# Fitting a nanobody to a charged, helical face of SecA

How does a binder grip a surface where charged side chains stand among small nonpolar ones? Alanine and threonine offer little to pack against, while arginine and glutamate are costly to take away from water. This is the problem posed by a site on preprotein translocase SecA from Actinomycetes, here a sequence that may be a single domain. The binder is a 113-residue nanobody. Every structure and binding effect described is predicted, and none is measured.

Target sequence: MRDPEKNHLRWVMDHPEEKLLDALARLHAAGTSSLGEGTRLVGSFRAHGLVVPVWDLPSGMGADDVAKPAAAFAERLATALATDAPLTPEERRARGGLTNRQVTLS

Starting nanobody: DVQLQASGGGSVQAGGSLRLSCVASQNLPPGSVLGWYRQVPGSQRERVALIYLDRPQYAGSVEGRFTISRDNAKNSIYLQMNNLKPEDSAVYYCRAVTDNIYWGQGTQVTVSS

Predicted starting complex, target first:
């Protein structure tokens, strides 16, 4: 039985922290950071030296419900990781938002 | 669901050019990953080119000869193929990665010696 409010999905990703945060920021600023309808990327934390992004999922949603959107997300993430351009102001703002739950300096 | 319609394939001699087009049935969000893949019978589909936030990426075998582009107003993705070689012969597929992965039907490119 799940928590009646919301549940979370945590996805351990083996990428250098700065590159991963930049890529997540690009996806978030572009409005493409979700794992399907009703889900939302809400932040990240560190575990074992890796950055772990976290999504809120609607009550009752399980791993099978996000499998296809997660595969699409992985493709978008790989493309964003290969991007060498500096972050735009919008992307930099999104990056700051992704790290608010760890440390907020603003 | 997004439907993708690819066109522009055909037969050309080596050294020739073709331009492939792919039209989406609805608007593609700016953060979509759009691209072209190709497949020779008996092999897996291979990536040829991607475009993401107006930045292209290419397979090494086609870099300098192929150019991917998008026209957001027309919901279209293009692949300009120059200096074609016989090894470029394949069925070419367009692909869009949004909240899901969508494939177009293929268009045949045949390059003769």

Numbering runs sequentially along each chain, not by an antibody scheme. At the start, the binder's CDR1 loop rests Val33 on target Arg76 and Thr79. CDR2 sets Tyr52 against target Thr79 and Ala80, and Arg55 against Ala85. From CDR3, Arg95 forms a salt bridge with target Glu75, Val97 and Ile101 pack on the same helix, and Thr98 makes a backbone hydrogen bond to target Arg76.

Each design mutates the baseline, meaning the best design so far, and is compared with it.

## The flanks of the site

If I had to sum up the predicted effect of G31L in CDR1, it would be "much worse". Binder Gly31 only brushes target Ala30, Thr32 and Arg76, yet with leucine there the complex cannot be modelled reliably. Glycine takes little room and allows unusual backbone angles, and the loop may depend on either property.

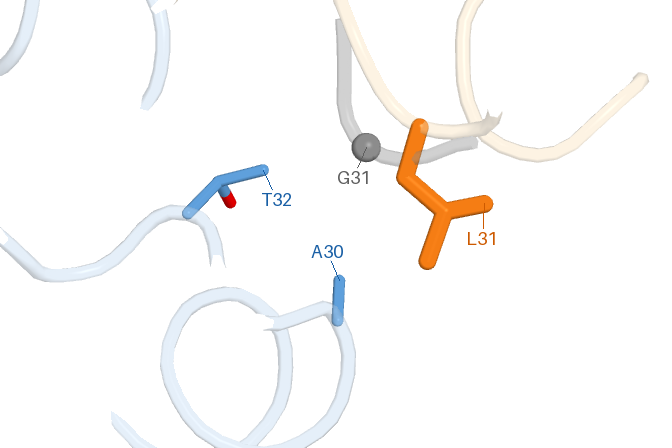
G31L beside target Ala30 and Thr32, with the old side chain in gray, the new one in orange and the target's residues in blue. These views use one predicted model apiece and draw its polar contacts as dashes; the discussion ignores those that don't recur across predictions.

For R55Y in CDR2, the computed effect on binding is favorable. Arginine packs on target Ala85 alone, whereas tyrosine also reaches Thr83, and binder Tyr52 picks up target Arg26. A flat ring plausibly covers these small, uncharged residues better than a flexible, charged chain does. R55Y joins the baseline.

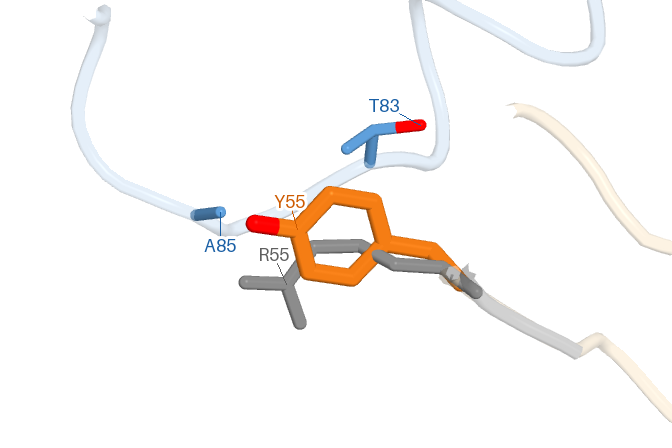
R55Y with target Thr83 and Ala85.

Under G31H in CDR1, Y55S in CDR2, and N100W and I101N in CDR3, predicted affinity moves downward. The nanobody adopts a different pose: His31 packs on target Asp14 and His15, Asn101 hydrogen-bonds to target Asp84, and Ser55 and Trp100 merely graze target Glu75 and Lys19, respectively. The old packing of position 55 on Thr83 and Ala85, and of position 101 on Ala72, is gone. The new contacts apparently do not repay the loss, though no one mutation can be blamed.

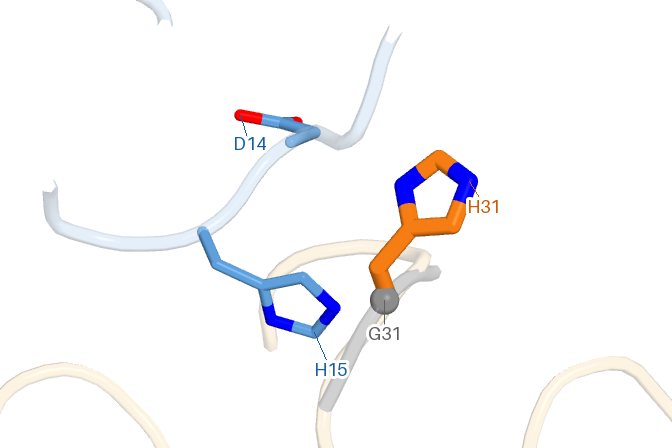
G31H near target Asp14 and His15, with the old binder laid onto the new pose.

## Around target Arg76 and Thr79

The binder carrying L50Y, L53M and Q57E in CDR2, plus T98E in CDR3, is expected to underperform the baseline. No dependable pose emerges. The two leucines have only marginal contacts to lose, but Gln57 normally hydrogen-bonds to the backbone of target Thr79, and Thr98 has its backbone bond to Arg76. A glutamate near that arginine looks attractive, yet opposite charges help only if the geometry lets them meet.

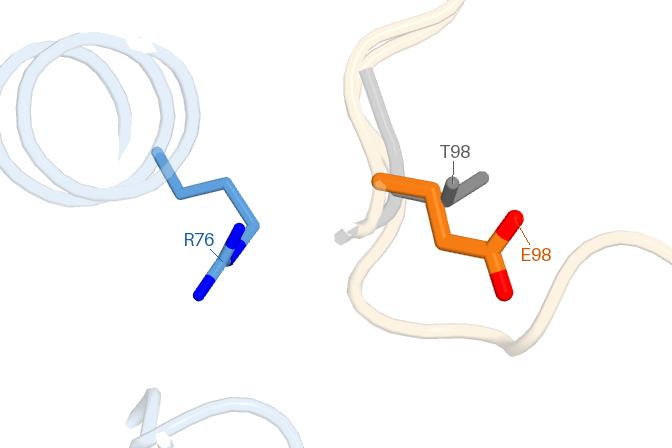
T98E with target Arg76.

The predicted verdict on V33L in CDR1 is "far worse". Valine packs on target Arg76 and Thr79, while the leucine version has no trustworthy placement. Leucine is just one carbon larger, but it branches farther from the backbone. Shape, then, seems to matter here as well as hydrophobicity.

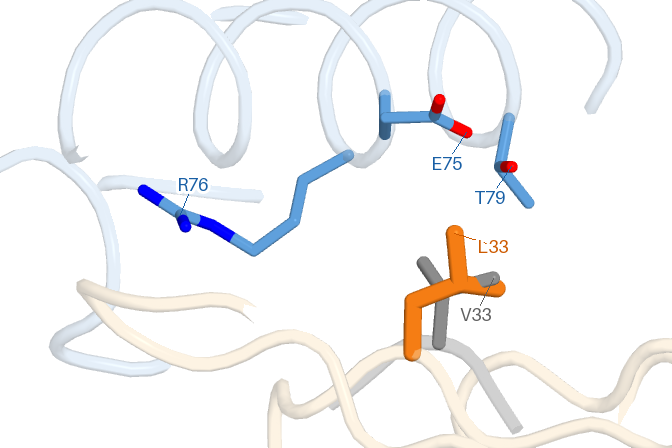
V33L among target Glu75, Arg76 and Thr79.

With Q57D in CDR2, the modelled effect on binding is strongly unfavorable, and the pose becomes uncertain. Glutamine's amide can donate a hydrogen bond to the backbone of target Thr79. Aspartate is shorter, cannot ordinarily donate, and may bring an unpaired negative charge close to a backbone oxygen.

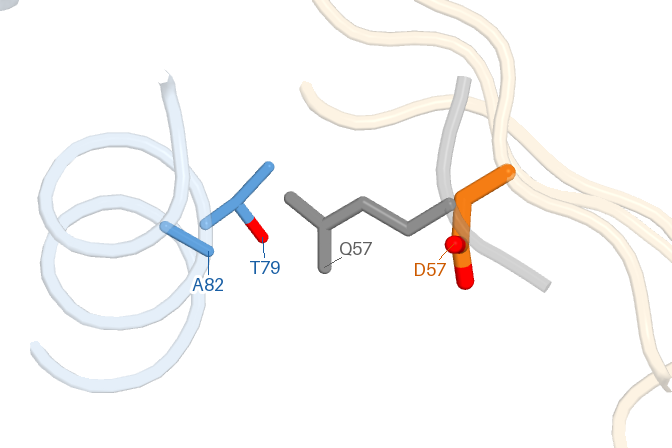
Q57D near target Thr79 and Ala82.

Under L53M alone, computed affinity falls. This CDR2 residue trades a faint contact with target Glu91 for an equally faint one with Ala30, which does not explain the decline.

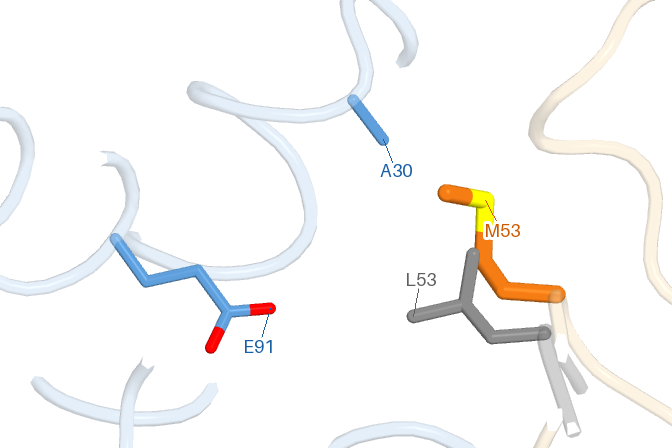
L53M with target Ala30 and Glu91.

A design combining V33Y in CDR1, Y52I and Q57L in CDR2, and D99W in CDR3 is predicted to fall far short of the baseline. It finds no convincing pose. The mutations enlarge the valine on target Arg76 and Thr79, remove the ring lying on Arg26, Leu27, Thr79 and Ala80, and delete the amide that bonds to Thr79. They also put a bulky ring where Asp99 skims target Pro69, Ala72 and Arg76. Any of these could contribute.

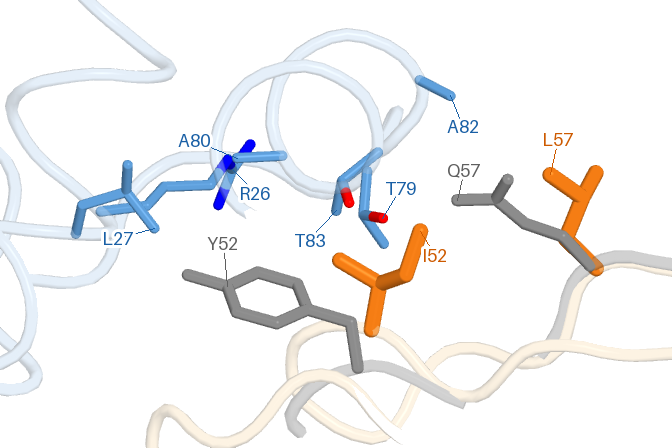
Y52I and Q57L laid onto the baseline pose, near target Arg26, Leu27, Thr79 and Ala80.

## The helical face and its rim

For V97W in CDR3, the prediction comes down to "much weaker". Valine nestles against target Ala72, Glu75 and Arg76, a turn of helix where the short alanine leaves a shallow hollow. With tryptophan, the binder cannot be placed with confidence, most likely because the double ring overfills that space.

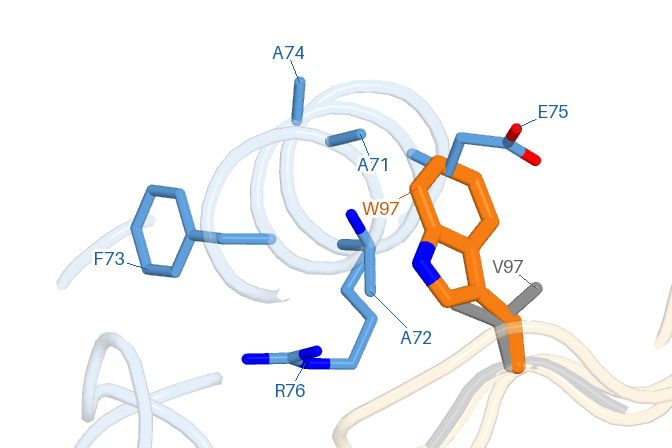
V97W laid onto the baseline pose, against the target stretch from Ala71 to Arg76.

Taken together, Y55L in CDR2 and V97D, T98I and I101L in CDR3 have a sharply unfavorable predicted effect. Again no reliable complex forms in the model. The set replaces the ring on target Thr83 and Ala85, the residue bonded to Arg76, and the side chains packed on Ala72. Asp97 is a natural suspect, since it puts a negative charge beside target Glu75, but its effect is not isolated.

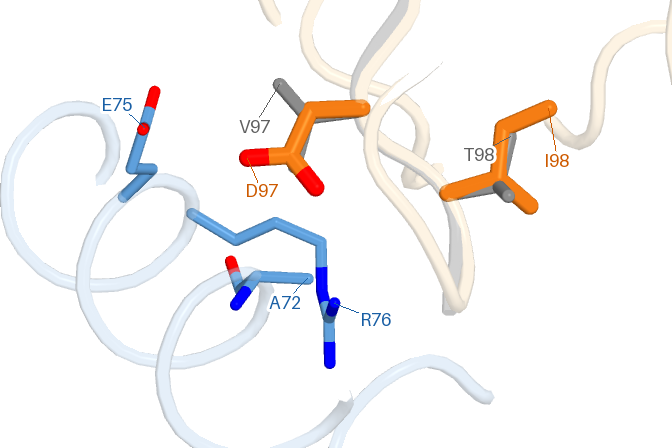
V97D and T98I laid onto the baseline pose, with target Ala72, Glu75 and Arg76.

Under Y52F in CDR2, predicted affinity rises steeply. Phenylalanine packs on the same target residues as tyrosine: Arg26, Leu27, Thr79 and Ala80. The contacts therefore do not account for the gain, but the chemistry offers a guess. The side chains differ only by a hydroxyl, which is costly to bury without a hydrogen-bond partner, and a bare ring may suit this largely nonpolar patch. Y52F is carried forward alongside R55Y.

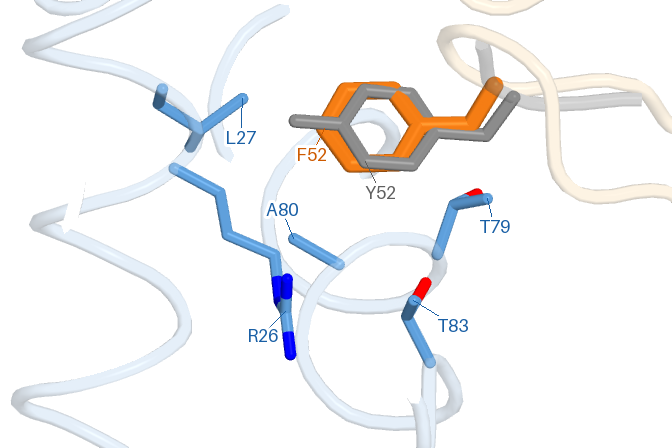
Y52F among target Arg26, Leu27, Thr79, Ala80 and Thr83.

The binder carrying N100D in CDR3 roughly matches the baseline in modelled binding. Both side chains sit at the fringe of target Lys68 and Ala72. No salt bridge to the lysine appears, so the new charge probably remains in water. The baseline keeps Asn100.

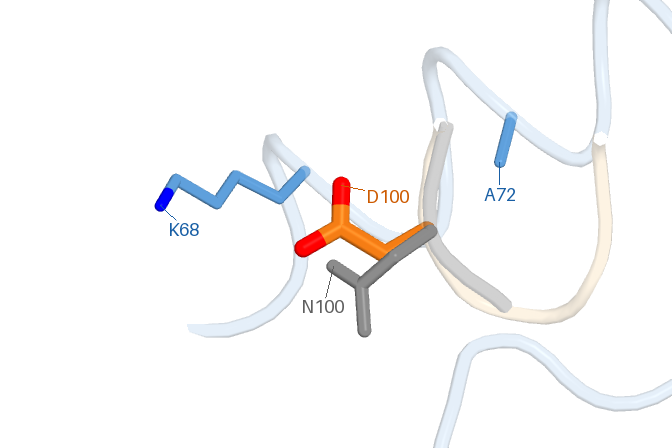
N100D near target Lys68 and Ala72.

In a word, Q57N in CDR2 is predicted to be neutral. The shorter amide loses the hydrogen bond to target Thr79 and makes no lasting contact, while binder Val97 loses its packing on target Glu75. That hydrogen bond thus seems dispensable, and the earlier trouble with aspartate is more likely due to charge than to length. Gln57 stays.

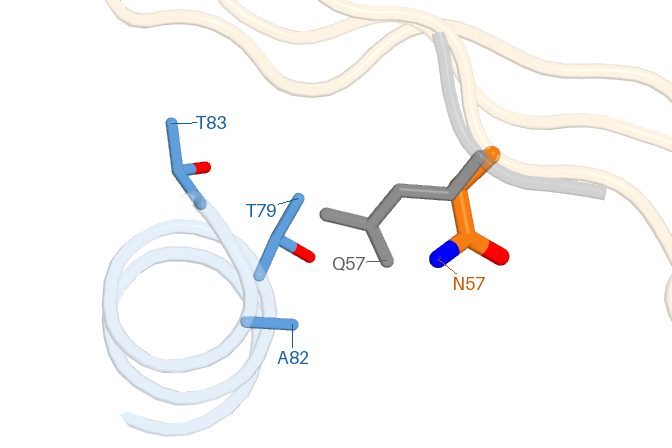
Q57N near target Thr79, Ala82 and Thr83.

## Target Glu75 and the neighboring loop

For F52Y and L53K in CDR2, with R95L and T98N in CDR3, the expected effect on binding is very unfavorable. The pose is unresolved. This design restores the hydroxyl whose removal helped, adds a charge near target Ala30 and Glu91, removes the arginine paired with Glu75, and changes the residue bonded to Arg76. The reversal at position 52 probably explains part of the drop.

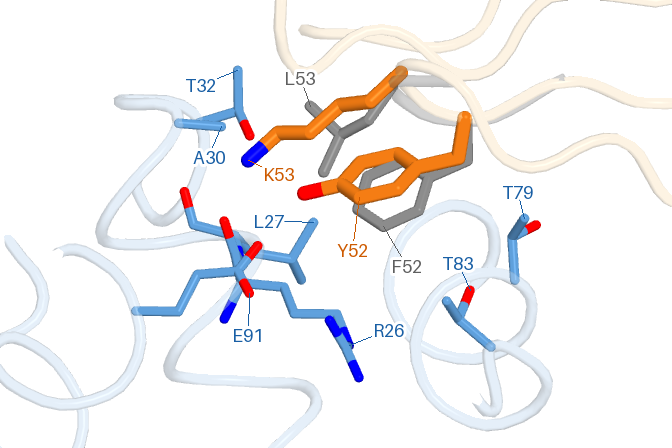
F52Y and L53K laid onto the baseline pose, near target Arg26, Leu27, Ala30, Thr79 and Glu91.

Under R95I in CDR3, modelled affinity declines. Isoleucine cannot form arginine's salt bridge with target Glu75 and makes no stable target contact of its own. Binder Tyr37, in the framework, gains a hydrogen bond to Glu75, and Gln57 packs on target Thr79, but these appear to be an incomplete substitute for the charge pair.

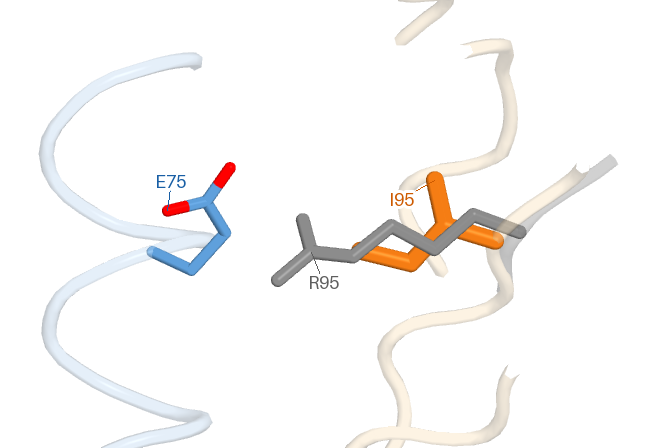
R95I with target Glu75.

With S32G in CDR1, the binder is predicted to perform about as well as the baseline. Serine and glycine both lie lightly against target Thr32 and Arg76. Nearby, binder Pro29 gains packing on target Thr32, and Gly31 a backbone hydrogen bond to it. Extra contacts evidently need not bring a net benefit, perhaps because a more flexible loop costs more to hold still. The mutation is not kept.

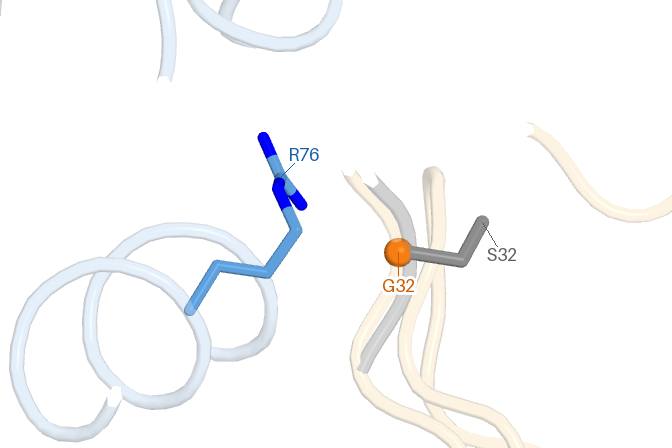
S32G near target Arg76.

The short predicted verdict on V33L in CDR1, L50D and F52L in CDR2, and T98D in CDR3 is "far worse". Leu33 does find a place this time, on target Glu75, Arg76 and Thr79, and Asp98 keeps the backbone bond to Arg76. However, Leu52 misses target Arg26, Val97 loses Arg76, and Asp50 sets a charge at the edge of Thr79. Gln57 gives up its hydrogen bond and packs on target Ala82, while Leu53 packs on Ala30. Leucine can therefore be accommodated at position 33, but possibly at its neighbors' expense, and the individual costs cannot be separated.

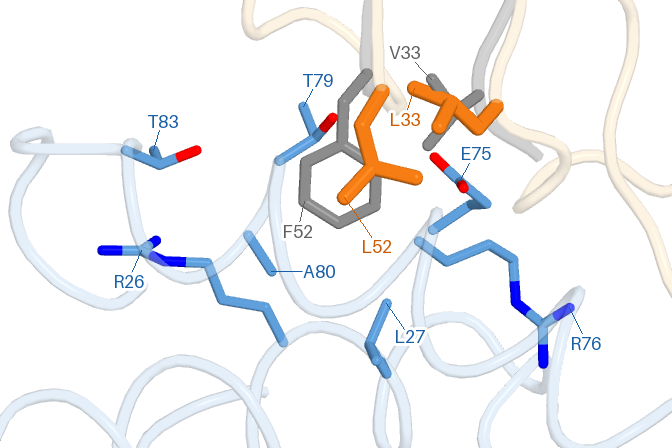
F52L and V33L among target Arg26, Leu27, Glu75, Arg76, Thr79 and Ala80.

For S32T in CDR1, Y55R in CDR2, and T98W and D99Y in CDR3, the computed effect on binding is favorable. Where Asp99 only skirts the target, Tyr99 packs on its loop residues Gly36 and Glu37. Trading an acid for a ring beside a glutamate could both ease repulsion and add contact area. Trp98 retains the bond to target Arg76, as a backbone interaction can.

Binder Thr32 hardly meets the target, but Pro29 now packs on target Thr32, and Gly31 makes backbone hydrogen bonds with target Ala30 and Thr32. On the other side of the ledger, Arg55 only grazes target Thr83 and Ala85, Phe52 loses Arg26, and Gln57 loses its bond to Thr79. The gain belongs to the whole set, which becomes the baseline, and does not show that undoing R55Y helps.

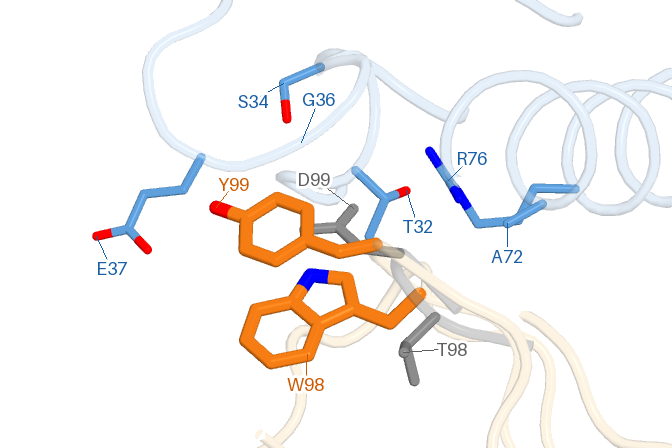
D99Y and T98W with target Thr32, Ser34, Gly36, Glu37, Ala72 and Arg76.

## What this target wants

That design is the best overall, with a confidently modelled interface and far better predicted binding than the start. It carries S32T, Y52F, T98W and D99Y, with position 55 back at arginine.

Final nanobody: DVQLQASGGGSVQAGGSLRLSCVASQNLPPGTVLGWYRQVPGSQRERVALIFLDRPQYAGSVEGRFTISRDNAKNSIYLQMNNLKPEDSAVYYCRAVWYNIYWGQGTQVTVSS

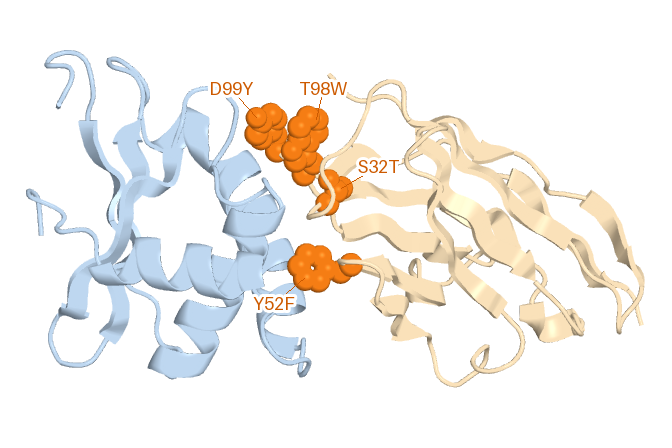
The whole final complex, with the target in pale blue, the binder in pale orange and side chains that differ from the start as orange spheres.

The predictions favor a compact, nonpolar core. Binder position 52 does best with phenylalanine, a ring without a hydroxyl, against target Leu27, Thr79 and Ala80. Valines at 33 and 97 fit the helix around target Ala72, Arg76 and Thr79, with Ile101 alongside. Arg95 supplies the positive partner for target Glu75, and Gly31 lets CDR1 approach the target's Ala30 and Thr32.

At the rim, the predictions allow more variety. Aromatic residues at 98 and 99 suit the best design, though they are supported only as part of a group. Tyrosine at 55 helps as a single mutation but is not essential, and conservative changes at 32 and 100 make little difference alone.

The computed results argue against enlarging positions 31, 33 or 97, placing aspartate at 57 or methionine at 53, and giving up the salt bridge at 95.